# Refining an antibody against ribosomal protein S6

The starting design is an antibody Fv modelled against 30S ribosomal protein S6 from Deinococcus.

Target sequence: MNQYDLNLILNPNLSAEQLQTEREYIETAVKNAGAEITNLDDVGNRRLAYAVGKDREGYYLMYTIRAGGNPERDIATSLRLRDNVRRILVVRDRPEQRTKKA

Starting design: VH: EVQLQQSGTVLARPGASVKMSCKASGYTFRFYAIHWVKQRPGQGLEWIGTILSFMGIISYNQKFKGKAKLTAVTSASTAYMEVSSLTNEDSAVYYCTRWGDPGDDDYDYWGQGTSVTVSS VL: DVLMTQTPLSLPVSLGDQASISCRSSQSLLDNDGNTYLEWYLQKPGQSPKLLIYKVSNRASGVPDRFSGSGSGTDFTLKISRVEAEDLGVYYCFQDGKDLTFGGGTKLEIK

Residues are numbered sequentially along each chain, not by an antibody scheme. Heavy-chain F31, F54 and M55 lie across the target's strands, reaching I9, V43, Y60, M62 and L89. Heavy-chain CDR-H3 covers target N45 to R47, with D101 forming a salt bridge to target R46. Light-chain D31, E39 and D96 supply negative charge opposite target R47 and R56.

Every structure and effect on binding here is a computational prediction, not a measurement. Each trial starts from the working design, the best so far, and is compared with it.

## Trial 1: Heavy-chain M55D

Heavy-chain M55D, in CDR-H2, is predicted to diminish binding sharply. The methionine rests against target N7, I9, R87, I88 and L89, while the aspartate variant cannot be placed reliably. A short, charged side chain probably suits this largely nonpolar patch poorly.

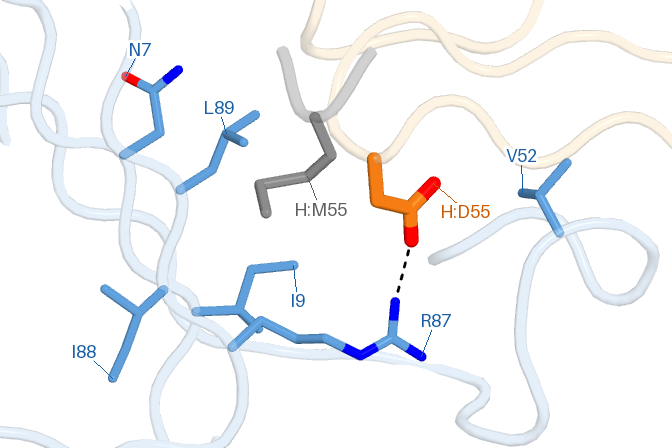
Heavy-chain M55D near target I9, R87 and L89, with the old side chain gray, the new one orange and target residues blue. Dashes in these pictures mark polar contacts in a single prediction; only those that persist from model to model count as bonds in the text.

## Trial 2: Heavy-chain R30K

A boost in binding is predicted for heavy-chain R30K, in CDR-H1. Lysine keeps the contact with target M62 but gives up arginine's salt bridge to target D41. That bridge appears dispensable, though the contacts do not explain the gain. K30 joins the working design.

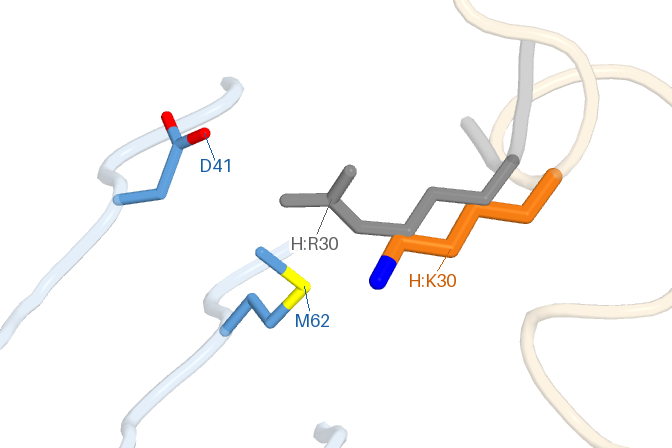
Heavy-chain R30K with target D41 and M62.

## Trial 3: Heavy-chain F31Y and light-chain D96S

Together, heavy-chain F31Y and light-chain D96S are predicted to diminish binding. The tyrosine keeps contact with target V43 and M62 and adds a hydrogen bond to D41. The CDR-L3 serine, however, loses aspartate's salt bridges to target R47 and R56. Removing that charge is a plausible cause, despite new salt bridges elsewhere. Neither change is kept.

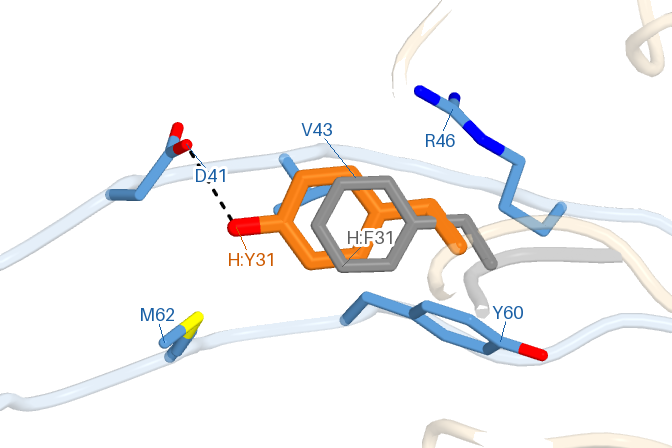
Heavy-chain F31Y with target D41, V43, Y60 and M62.

## Trial 4: Heavy-chain M55L and light-chain K98F

Pairing heavy-chain M55L with light-chain K98F is predicted to diminish binding greatly. The methionine fills its patch around target I9 and L89, whereas the CDR-L3 lysine only grazes target Y50. The variant has no dependable modelled arrangement. Branched leucine may fit less well than flexible methionine, but the added phenylalanine could also be responsible.

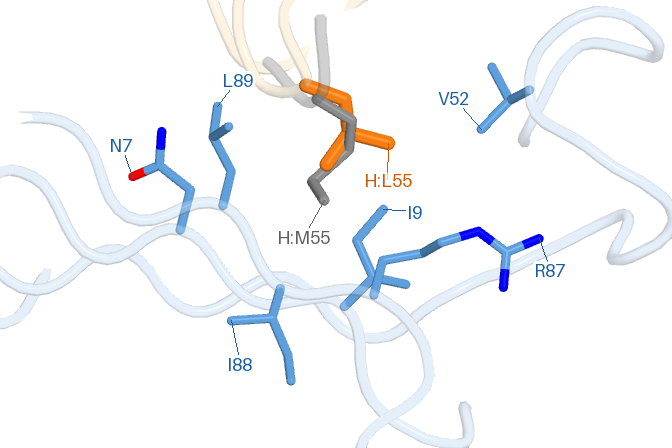
Heavy-chain M55L with target N7, I9, R87 and L89.

## Trial 5: Heavy-chain H35M and light-chain G97Q

Binding is predicted to diminish steeply with heavy-chain H35M and light-chain G97Q. Both original residues make only faint contact, the CDR-H1 histidine with target A49 and the CDR-L3 glycine with target Y50 and R56. The variant's placement is too uncertain to read, so contacts cannot explain the loss.

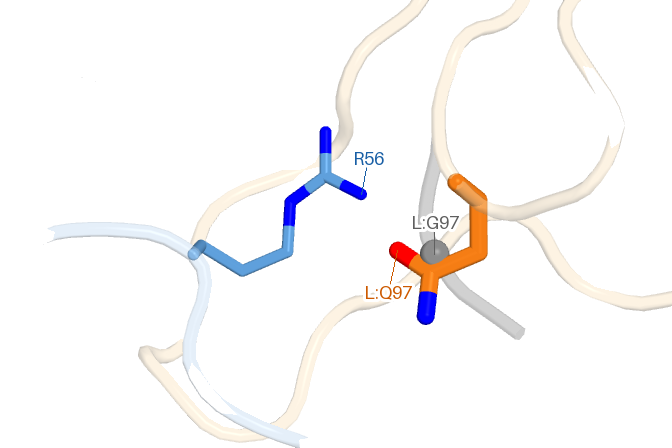
Light-chain G97Q with target R56.

## Trial 6: Light-chain Y37R and G97S

Light-chain Y37R and G97S are jointly predicted to diminish binding. The CDR-L1 tyrosine leans against target R56, and arginine keeps that contact while bringing two positive charges together. The serine gains a backbone hydrogen bond to the same target residue. Repulsion may outweigh that bond, and both changes are dropped.

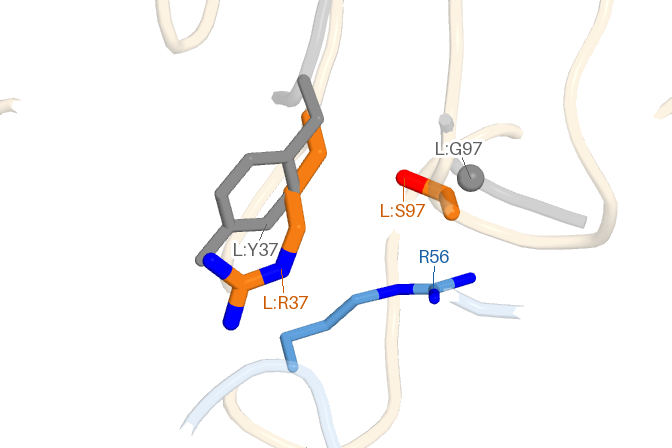
Light-chain Y37R and G97S with target R56.

## Trial 7: Heavy-chain K30E

Heavy-chain K30E is predicted to diminish binding. Lysine touches target M62, but glutamate holds no lasting contact with the target. Since both lysine and arginine reach M62, this position may prefer a long, positive side chain, particularly with acidic target D41 nearby.

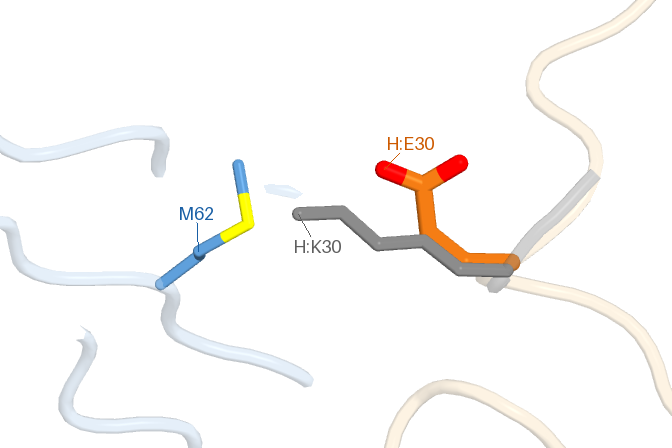
Heavy-chain K30E with target M62.

## Trial 8: Heavy-chain L52F and S59D

The prediction for heavy-chain L52F with S59D, both in CDR-H2, is diminished binding. Phenylalanine loses leucine's contact with target V52 and merely brushes Y60. Aspartate loses serine's hydrogen bond to the target A51 backbone. Heavy-chain F54, M55 and W99 also shed contacts, suggesting a poorer fit beyond the changed positions.

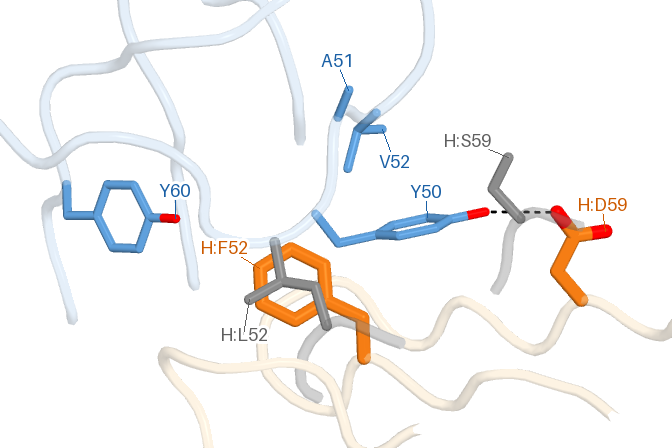
Heavy-chain L52F and S59D with target Y50, A51, V52 and Y60.

## Trial 9: Heavy-chain L52D and G56R

Heavy-chain L52D and G56R, both in CDR-H2, are predicted to boost binding. Aspartate trades leucine's contact with target V52 for a hydrogen bond and close contact with Y50. Arginine lies against target L89 and V91, probably through its long hydrocarbon stem, where glycine scarcely reached L89.

Heavy-chain T50 now meets target A49, while heavy-chain S59 loses its hydrogen bond to target A51. Either change could drive the gain, and both enter the working design.

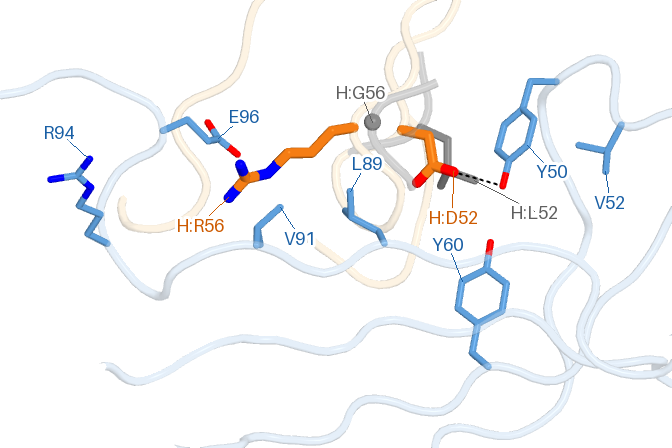
Heavy-chain L52D and G56R with target Y50, V52, L89 and V91.

## Trial 10: Heavy-chain D52E

Heavy-chain D52E is predicted to diminish binding severely. Glutamate loses the hydrogen bond and contact with target Y50, and heavy-chain T50 parts from target A49. The charge is unchanged, so one extra methylene probably puts the carboxylate in the wrong place.

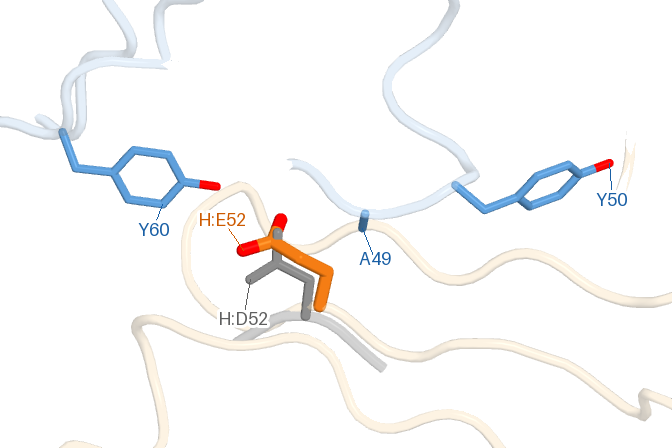
Heavy-chain D52E with target A49, Y50 and Y60.

## Trial 11: Heavy-chain F31S and D52Q

With heavy-chain F31S and D52Q, binding is predicted to diminish dramatically. Serine keeps the ring's contact with target V43 but loses M62. Glutamine hydrogen-bonds to target Y60 instead of Y50. The antibody shifts, and heavy-chain D101 loses its salt bridge to target R46. The smaller residue at 31 and the longer one at 52 may both contribute.

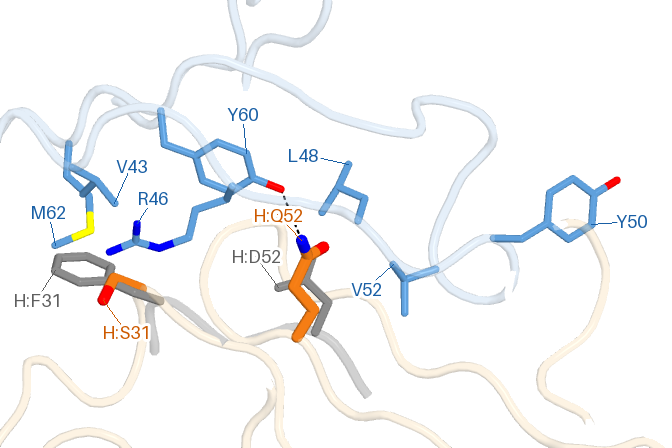
Heavy-chain F31S and D52Q with target V43, Y50, Y60 and M62.

## Trial 12: Heavy-chain F31Y and light-chain D31S

Heavy-chain F31Y with light-chain D31S leaves predicted binding essentially unchanged. Tyrosine again adds a hydrogen bond to target D41, while the CDR-L1 serine gives up a salt bridge to target R56. The effects may cancel, or both may be small. This hints that light-chain D96S was the costlier change in trial 3. The working design stays as it is.

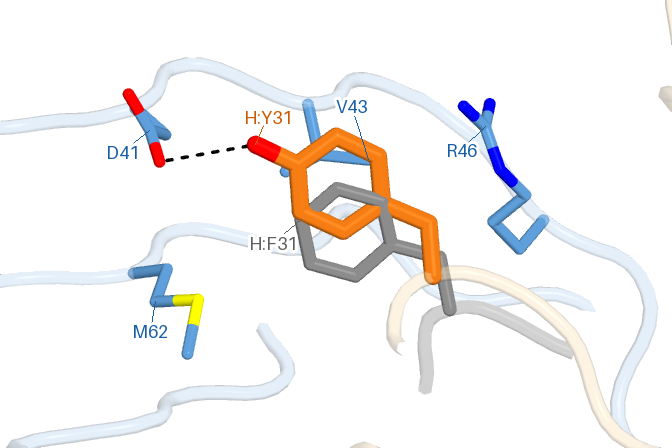
Heavy-chain F31Y with target D41, V43 and M62.

## Trial 13: Heavy-chain F54R

Heavy-chain F54R, in CDR-H2, is predicted to diminish binding drastically. Phenylalanine nestles among target N7, I9, Y60 and M62. Arginine keeps the backbone hydrogen bond to N7 and adds a hydrogen bond to Y60, but loses I9 and brings positive charge near target R46. Heavy-chain Y32 also loses its hydrogen bond to that arginine. The site appears to favor an uncharged ring.

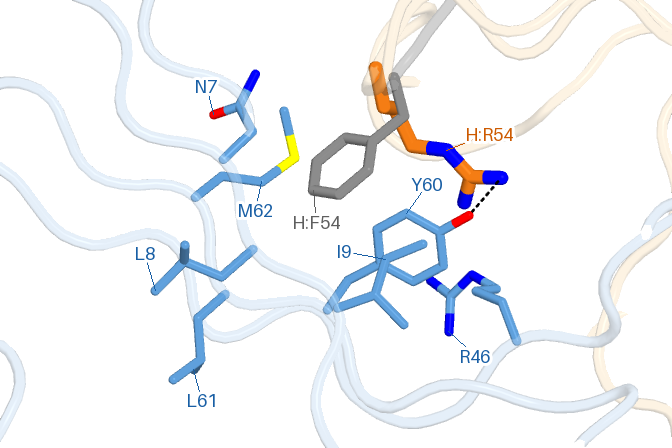
Heavy-chain F54R with target N7, I9, R46, Y60 and M62.

## Trial 14: Heavy-chain S53P and light-chain D31N

Combining heavy-chain S53P with light-chain D31N is predicted to boost binding. Neither serine nor proline holds a contact with the target, though proline may stiffen CDR-H2. Asparagine exchanges the salt bridge to target R56 for a hydrogen bond to the target K54 backbone. Light-chain G97 gains a backbone hydrogen bond to target R56. The credit cannot be divided, and both changes are carried forward.

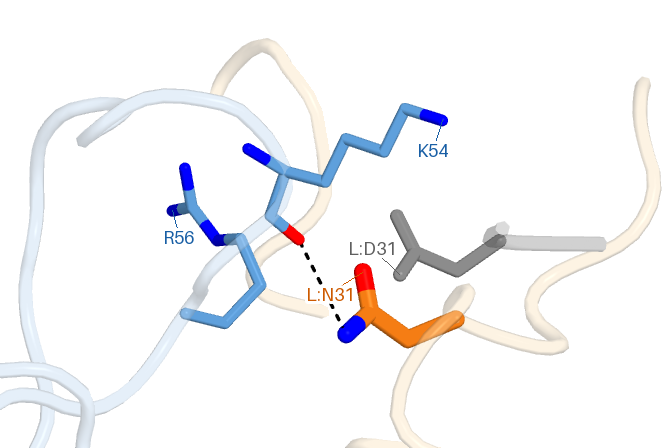
Light-chain D31N with target K54 and R56.

## Trial 15: Heavy-chain Y32R

For heavy-chain Y32R, in CDR-H1, binding is predicted to diminish greatly. Tyrosine rests against target R46 and hydrogen-bonds to it. Arginine stays in contact but replaces that bond with a like charge, and heavy-chain F31 loses its backbone hydrogen bond to R46. Repulsion is the likely cause.

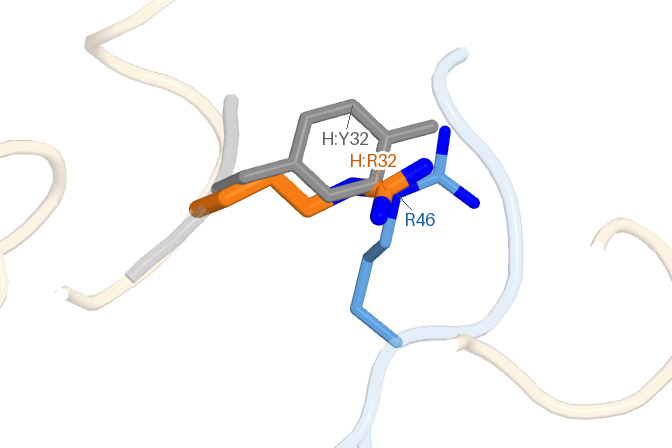
Heavy-chain Y32R with target R46.

## Trial 16: Heavy-chain W99P and G103N

Heavy-chain W99P and G103N, both in CDR-H3, are predicted to diminish binding sharply. Proline loses the tryptophan's contacts with target R47 and A49, while asparagine newly reaches target N45. Heavy-chain D104 gains a salt bridge to target R46, but heavy-chain F31 and Y32 lose their hydrogen bonds to it. Removing the large ring or reshaping the loop could each explain the loss.

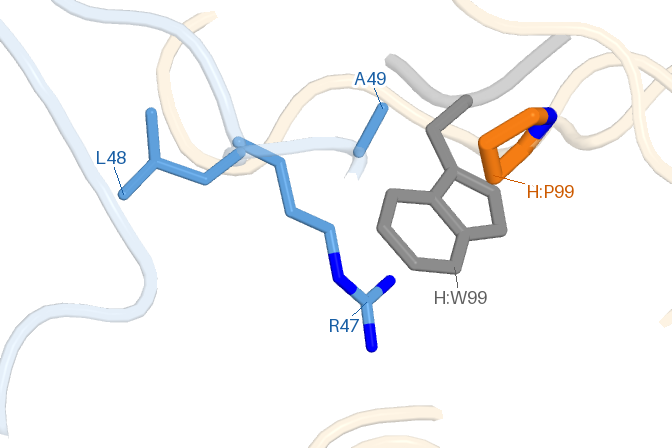
Heavy-chain W99P with target R47, L48 and A49.

## The final design and what the target wants

The best design is the one from trial 14, carrying heavy-chain R30K, L52D, S53P and G56R, plus light-chain D31N. Its interface is modelled with confidence, and it is predicted to bind far better than the start.

Final design: VH: EVQLQQSGTVLARPGASVKMSCKASGYTFKFYAIHWVKQRPGQGLEWIGTIDPFMRIISYNQKFKGKAKLTAVTSASTAYMEVSSLTNEDSAVYYCTRWGDPGDDDYDYWGQGTSVTVSS VL: DVLMTQTPLSLPVSLGDQASISCRSSQSLLNNDGNTYLEWYLQKPGQSPKLLIYKVSNRASGVPDRFSGSGSGTDFTLKISRVEAEDLGVYYCFQDGKDLTFGGGTKLEIK

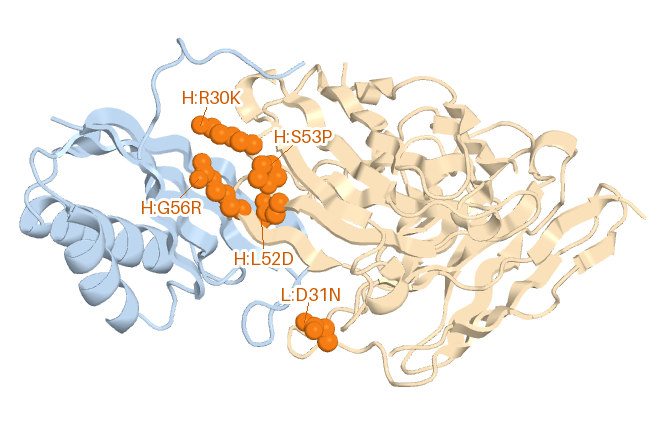
The whole final complex, with the target pale blue, the antibody pale orange and side chains that differ from the start as orange spheres.

Over the target's strands, the predictions favor nonpolar coverage: aromatic rings at heavy-chain 31 and 54 around target M62, and methionine at heavy-chain 55 against target I9 and L89. Lysine is preferred at heavy-chain 30. Target Y50 and Y60 are best met by a short aspartate at heavy-chain 52, accompanied by arginine at heavy-chain 56 over target L89 and V91.

Around the target's arginines, the predictions favor rings and acids: heavy-chain Y32 and D101 for R46, heavy-chain W99 with light-chain E39 and D96 for R47, and light-chain Y37 for R56. Heavy-chain P53 and light-chain N31 are supported only as a pair.

They argue against positive charge beside target R46 or R56, aspartate at heavy-chain 55, glutamate at heavy-chain 30, and lengthening heavy-chain D52. Salt bridges need judging individually, since two of the predicted gains come with the loss of one.